The site on this HTH domain-containing protein from Salinigranum poses a problem of mixed chemistry. Aromatic and aliphatic side chains lie among many aspartates and glutamates, so a binder has to cover nonpolar surface while leaving the nearby carboxylates paired or in contact with water.

Target sequence: MTGKIENEARAGGEVGDVTSEPSTSTSAGVTMTLWTRTPVCGSPTSVINRLGRLRATGAIEAFEVRTWPNEIELSAKTGSDPVVETFERFEAWAADRGLSVRPGFDVRTVSPLVGRERELLTLPMMCLAVRVDGETGAENTDAAGNGADDLVGVFPCRDGERTWTIGDYLDAYEMDET

The starting design is an arginine-rich minibinder of 73 residues, with two helices facing the target.

Starting sequence: SSTFVEIYLFQRRRLEHARRELIAAIRIVRRKGGNASEAERRNLRRARRLFAATRRIFRIAARRALQWLRENQ

This is the structural model for those sequences.
Amino acid sequence: MTGKIENEARAGGEVGDVTSEPSTSTSAGVTMTLWTRTPVCGSPTSVINRLGRLRATGAIEAFEVRTWPNEIELSAKTGSDPVVETFERFEAWAADRGLSVRPGFDVRTVSPLVGRERELLTLPMMCLAVRVDGETGAENTDAAGNGADDLVGVFPCRDGERTWTIGDYLDAYEMDET
Amino acid sequence: SSTFVEIYLFQRRRLEHARRELIAAIRIVRRKGGNASEAERRNLRRARRLFAATRRIFRIAARRALQWLRENQ
Repeated sequence: MTGKIENEARAGGEVGDVTSEPSTSTSAGVTMTLWTRTPVCGSPTSVINRLGRLRATGAIEAFEVRTWPNEIELSAKTGSDPVVETFERFEAWAADRGLSVRPGFDVRTVSPLVGRERELLTLPMMCLAVRVDGETGAENTDAAGNGADDLVGVFPCRDGERTWTIGDYLDAYEMDET
Repeated sequence: SSTFVEIYLFQRRRLEHARRELIAAIRIVRRKGGNASEAERRNLRRARRLFAATRRIFRIAARRALQWLRENQ
């Protein structure tokens, strides 16, 4: 068991026709965004403290905390809403990997007797996005588009029956310091 | 099996996905040589960054799983 993991850790880092280059990869730092509902107190404070420690140790380059409402209307055709765009990126990231960001994110349809059908997006209490920043400004969030989705993780997420929580992910990082 | 071994296995799957994406990007640029478009070259650079970050995360998870296994044998 142990020897297999050691071999996989070494071999798993190799790519066939390329050398294993990263001499610390400092220019391509890892950035985390904690999305949470307001008010930002209670459970989010614990996660924020953990993120602060990761930044202080250099495990991540930076983090930010952002807020979103409990739900928003998808009504869909009008201009872009940054939160809706964020949900779509997270859902695409997960789907491409055989994962799901549901049921934390949830879409439901409301059909009132009067008025149009509405689609509502429920947003989770907390969501941690893990990104790798590019070396150029063109890979920032806005107009670059291409680089805006350099996601390496979105938590919580489901892998079949298993849910991977924010805590599960951060545990791996924190234990590396021993 | 422990949570740390399970985290290692999850991160291994993420690394394999990132590896497949990187290999695909390399093949496109190699096949075209100097004729690769700027978009294709950008995608290769993006795939390299994603692979490197995922590998770093994987190595951290692997080390922690090894530590747990040694302490619990």

All structures and changes in binding described here are computed predictions, with no laboratory measurement behind them. Each variant makes one mutation in the template, meaning the best design so far, and is compared with it.

## Variant 1: L66K

Leu66, late in binder helix 2, rests against target Thr2 and Glu6. When L66K is introduced into the template, predicted binding is weakened. The variant cannot be placed reliably on the target. Leucine's nonpolar bulk may be worth more here than a possible charge pair with the glutamate.

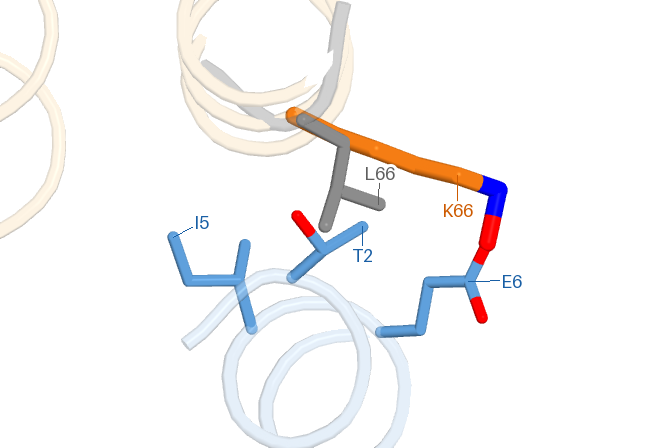
L66K beside target Thr2, Ile5 and Glu6, with the old side chain gray, the new one orange and target residues blue. Each close-up shows one of several predicted models, with close polar atoms joined by dashes; the discussion ignores those that don't recur across predictions.

## Variant 2: E6A

Glu6 of binder helix 1 forms a salt bridge with target Arg162 and lies against Trp164. The E6A variant shows reduced binding in the prediction. Its placement is uncertain, but alanine cannot keep the salt bridge, which probably accounts for some of the loss.

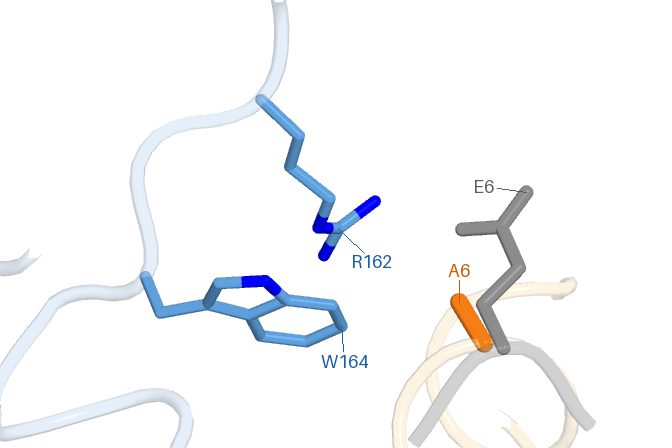
E6A with target Arg162 and Trp164.

## Variant 3: R19K

Arg19 of binder helix 1 only grazes target Gly13, Glu14 and Val15. The modelled interaction between the target and the R19K variant is essentially unaffected, and the template keeps arginine. No dependable arrangement emerges, though a swap that preserves charge at a marginal contact plausibly matters little.

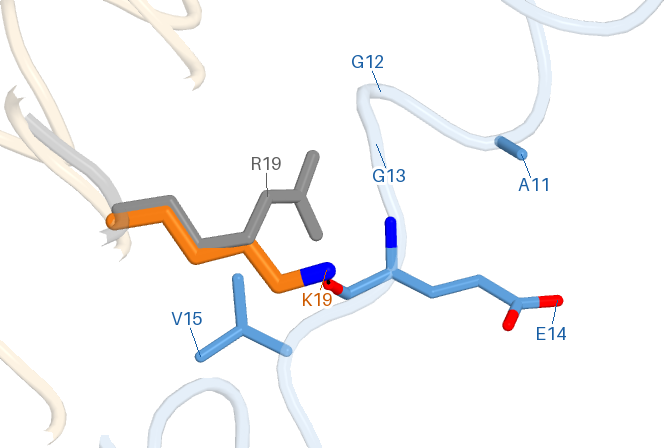
R19K near the target stretch from Ala11 to Val15.

## Variant 4: L50V

Leu50 of binder helix 2 sits against target Asp150. Under L50V, predicted binding is far better, and this variant becomes the template. Val50 touches target Val152 as well as Asp150, while binder Arg49 gains contact with target Val132. The shorter side chain may let the helix settle closer to these strand residues.

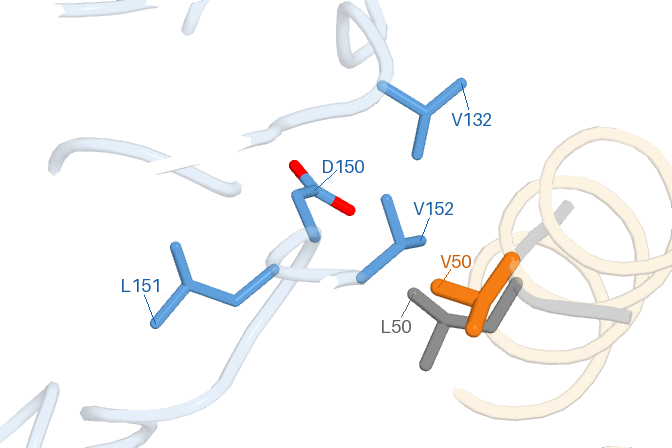
L50V among target Val132, Asp150, Leu151 and Val152.

## Variant 5: H17K

H17K alters binder helix 1 where His17 hydrogen-bonds to the backbone of target Asp96 and leans on Arg97. The binder's computed grip is thereby greatly loosened. No trustworthy structure results. Lysine may miss the geometry of the hydrogen bond while bringing a full positive charge close to the target arginine.

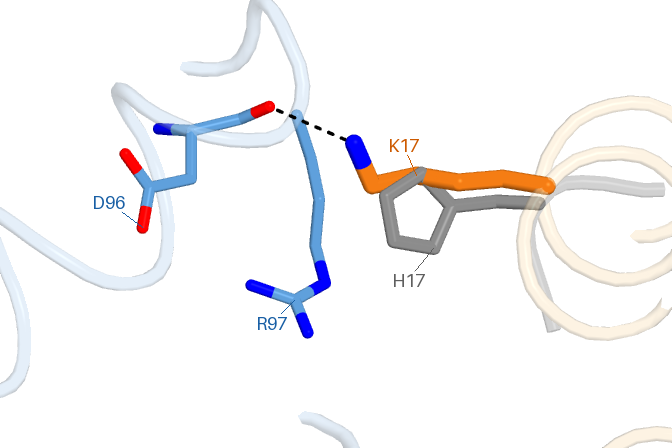
H17K with target Asp96 and Arg97.

## Variant 6: R56Y

Arg56 of binder helix 2 makes only glancing contact with target Ala28 and Val30. When R56Y is introduced, predicted binding is greatly improved, and the mutation joins L50V in the template. Tyr56 lies against target Ser27 and Val30 and hydrogen-bonds to the backbone of Ala59, although binder Ile23 loses contact with target Val15. A ring tipped with a hydroxyl seems to suit this uncharged patch, offering both packing and a polar anchor.

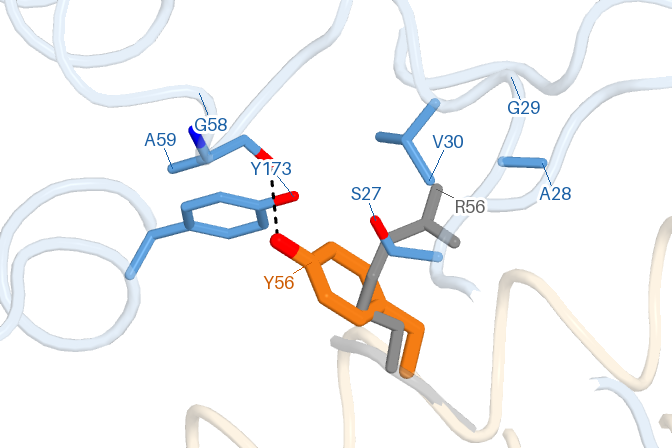
R56Y with target residues including Ser27, Ala28, Val30 and Ala59.

## Variant 7: V50Y

The template's Val50 contacts target Asp150 and Val152. The V50Y variant shows sharply reduced binding in the prediction and has no well-defined position on the target. Since valine outperforms both leucine and tyrosine, space here is probably limited.

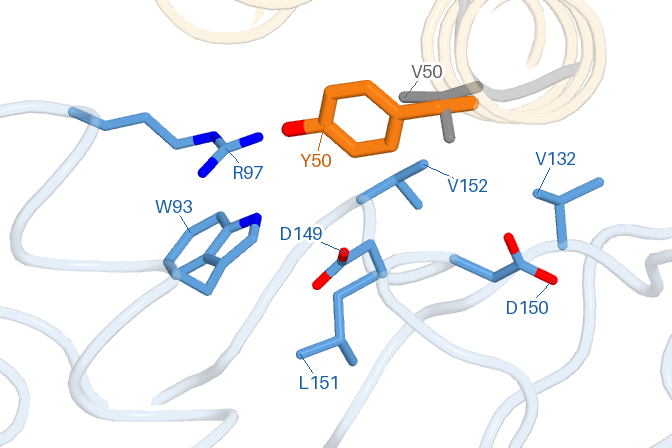
V50Y laid onto the template's pose, near target Val132, Asp150 and Val152.

## Variant 8: I7K

Ile7 of binder helix 1 nestles against target Trp164, Asp168 and Ala172. The modelled interaction between the target and the I7K variant suffers badly. The binder sits differently, with Lys7 touching target Arg97 and making a salt bridge and a backbone hydrogen bond to Asp96. The original, largely nonpolar site apparently accepts a charge poorly, and the new polar contacts do not compensate.

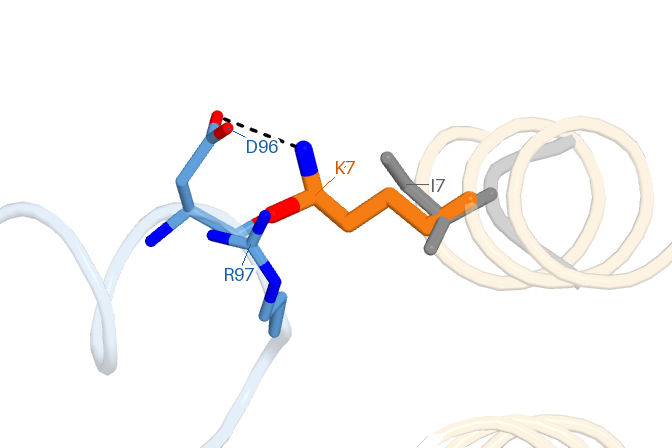
I7K with target Asp96 and Arg97, the old binder laid onto the new pose.

## Variant 9: I57N

Ile57 of binder helix 2 meets target Tyr169 and Tyr173. Under I57N, computed binding is far worse. The bound arrangement is unresolved, but an amide would likely give up water beside these rings without replacing isoleucine's hydrophobic packing.

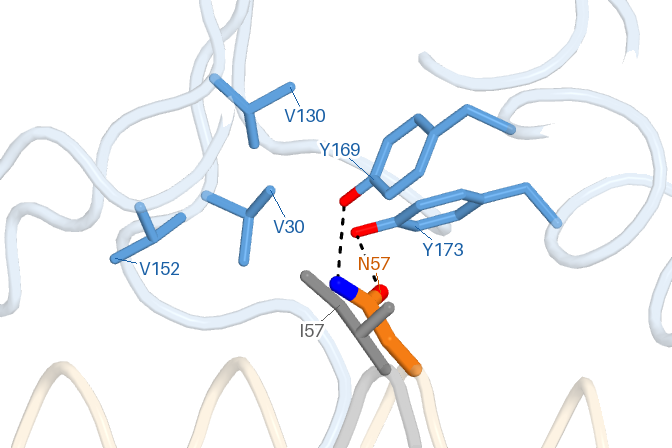
I57N among target Val30, Val130, Val152, Tyr169 and Tyr173.

## Variant 10: R63W

R63W alters binder helix 2 where Arg63 lies along target Met175. The predicted grip is thereby much loosened. The binder adopts another pose, with Trp63 against target Asp159, Arg162 and Trp164. The bulky ring may fit the original site poorly, or the charge may be missed near the target's acidic tail.

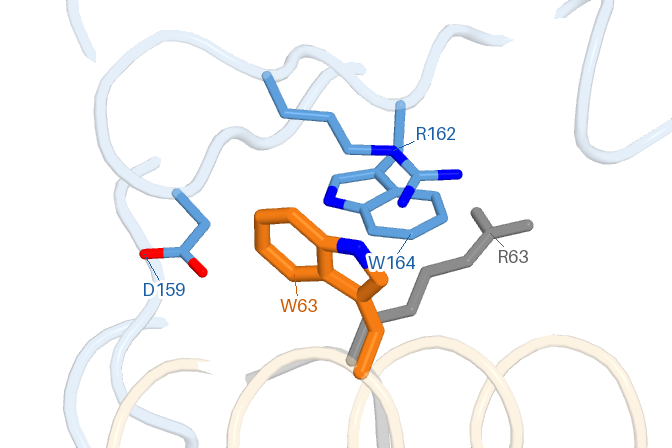
R63W with target Asp159, Arg162 and Trp164, the old binder laid onto the new pose.

## Variant 11: R46H

Arg46 of binder helix 2 touches target Asp149. When R46H is introduced, predicted binding is greatly weakened. His46 meets target Asp150 instead, binder Val50 loses target Val152, and binder Tyr8 gains packing against target Glu8. Shorter and mostly neutral, histidine probably complements this acidic stretch less well.

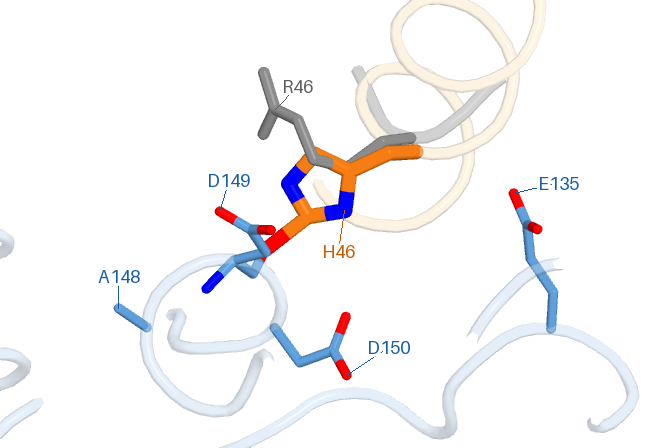
R46H near target Glu135, Ala148, Asp149 and Asp150.

## Variant 12: R59M

Arg59 of binder helix 2 rests on target Gly12 and hydrogen-bonds to its backbone. The R59M variant shows much reduced binding in the prediction. The pose changes, and Met59 finds no consistent partner. Methionine's side chain cannot donate the hydrogen bond, which may help hold the target loop against the binder.

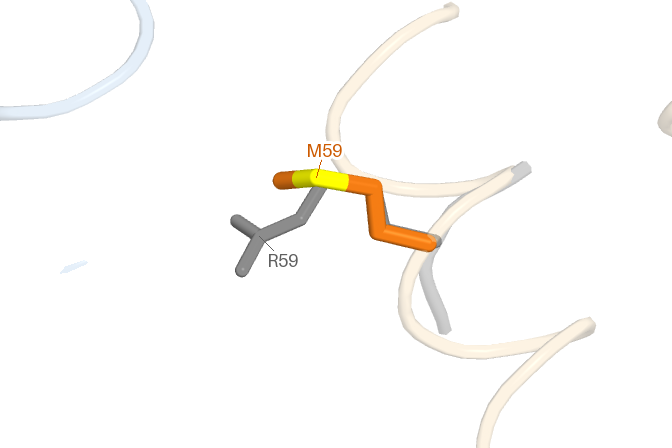
R59M, the old binder laid onto the new pose, with no target residue close enough to draw.

## Variant 13: F10Y

Phe10 of binder helix 1 is surrounded by target Leu99, Phe155, Cys157 and Trp164. The computed interaction between the target and the F10Y variant suffers severely. No reliable complex emerges. Tyrosine adds only a hydroxyl, so this hydrophobic pocket probably lacks either room or a hydrogen-bond partner for it.

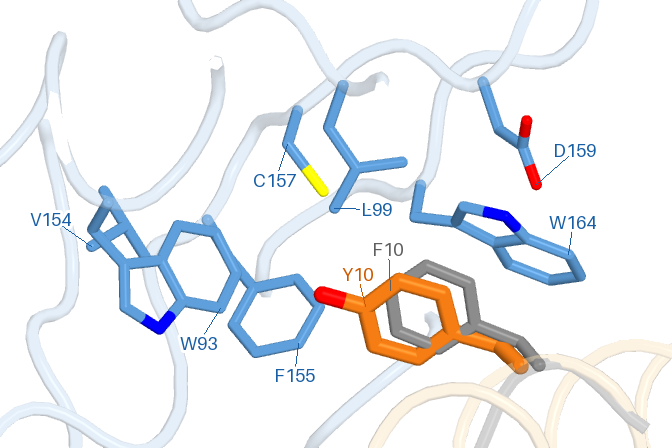
F10Y laid onto the template's pose, near target Leu99, Phe155, Cys157 and Trp164.

## Variant 14: H17R

Binder His17 still contacts target Arg97 and hydrogen-bonds to the backbone of Asp96. Under H17R, predicted binding is far worse. The binder is repositioned, and Arg17 forms a salt bridge with target Glu135. Together with H17K, this suggests that long cationic side chains are poor substitutes for a compact ring beside target Arg97.

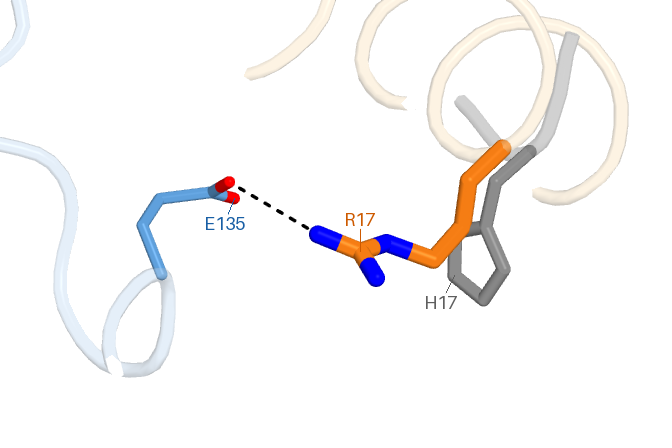
H17R with target Glu135, the old binder laid onto the new pose.

## Variant 15: R49A

R49A alters binder helix 2 where Arg49 lies across target Val132 and Gly134 and forms a salt bridge with Asp150. The modelled grip is thereby greatly loosened. The variant's placement is uncertain, but a methyl group offers neither the reach nor the charge of arginine, and both losses may contribute.

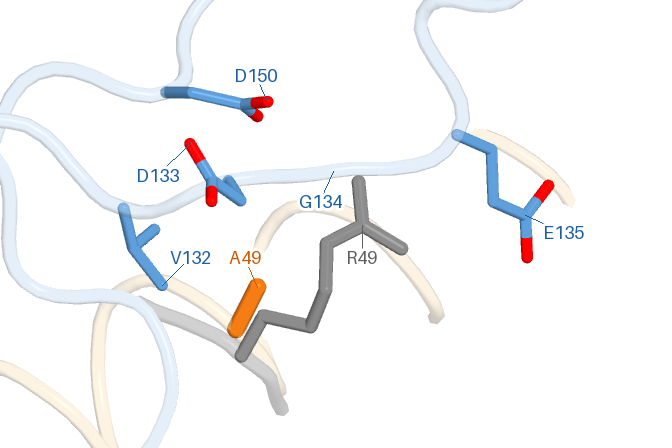
R49A laid onto the template's pose, near target Val132, Gly134 and Asp150.

## Variant 16: I7M

Binder Ile7 contacts target Trp164, Asp168 and Ala172. When I7M is introduced, predicted binding is improved, and the mutation is carried forward. Met7 keeps those partners and adds target Tyr169, while binder Ile57 trades that tyrosine for target Val30. Lysine is also long and flexible, so methionine's advantage likely comes from extra reach without a charge.

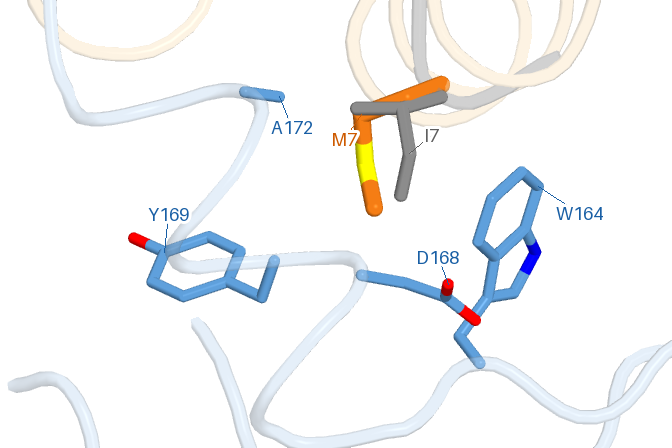
I7M with target Trp164, Asp168, Tyr169 and Ala172.

## The resulting design

The best design overall combines I7M, L50V and R56Y. It is predicted to bind far better than the start, and its interface is modelled with confidence.

Final sequence: SSTFVEMYLFQRRRLEHARRELIAAIRIVRRKGGNASEAERRNLRRARRVFAATRYIFRIAARRALQWLRENQ

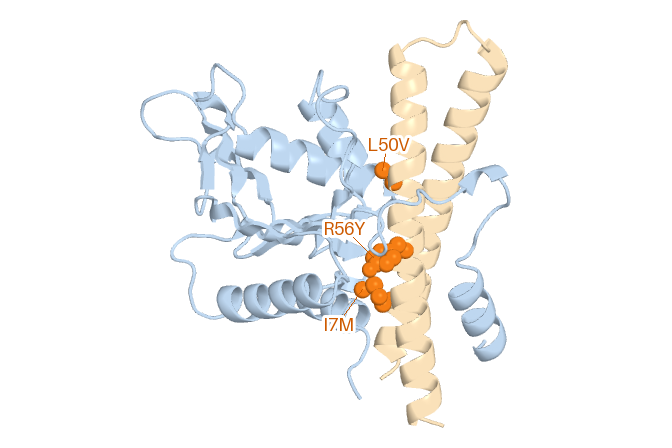
The whole final complex, with the target pale blue, the binder pale orange and binder Met7, Val50 and Tyr56 as orange spheres.

## What this target wants from a binder

On binder helix 1, the predictions favor nonpolar side chains around target Trp164: methionine over isoleucine at position 7, and phenylalanine at 10. Polar contacts flank them, with binder Glu6 pairing with target Arg162 and binder His17 bonding to the backbone of target Asp96.

On helix 2, they favor a compact valine at 50, a tyrosine at 56 that can both pack and hydrogen-bond, and a hydrophobic isoleucine at 57. Arginine is preferred to the replacements tried at 46 and 49, facing target Asp149 and Asp150, at 59, by target Gly12, and at 63, by target Met175.

The predictions argue against stripping away those arginines or the glutamate at 6, adding bulk at 50, or putting polar groups at 10 and 57. Although the target is acidic, they also disfavor lysine at 7, 17 and 66 and arginine at 17. Positive charge appears useful only where the local surface suits it.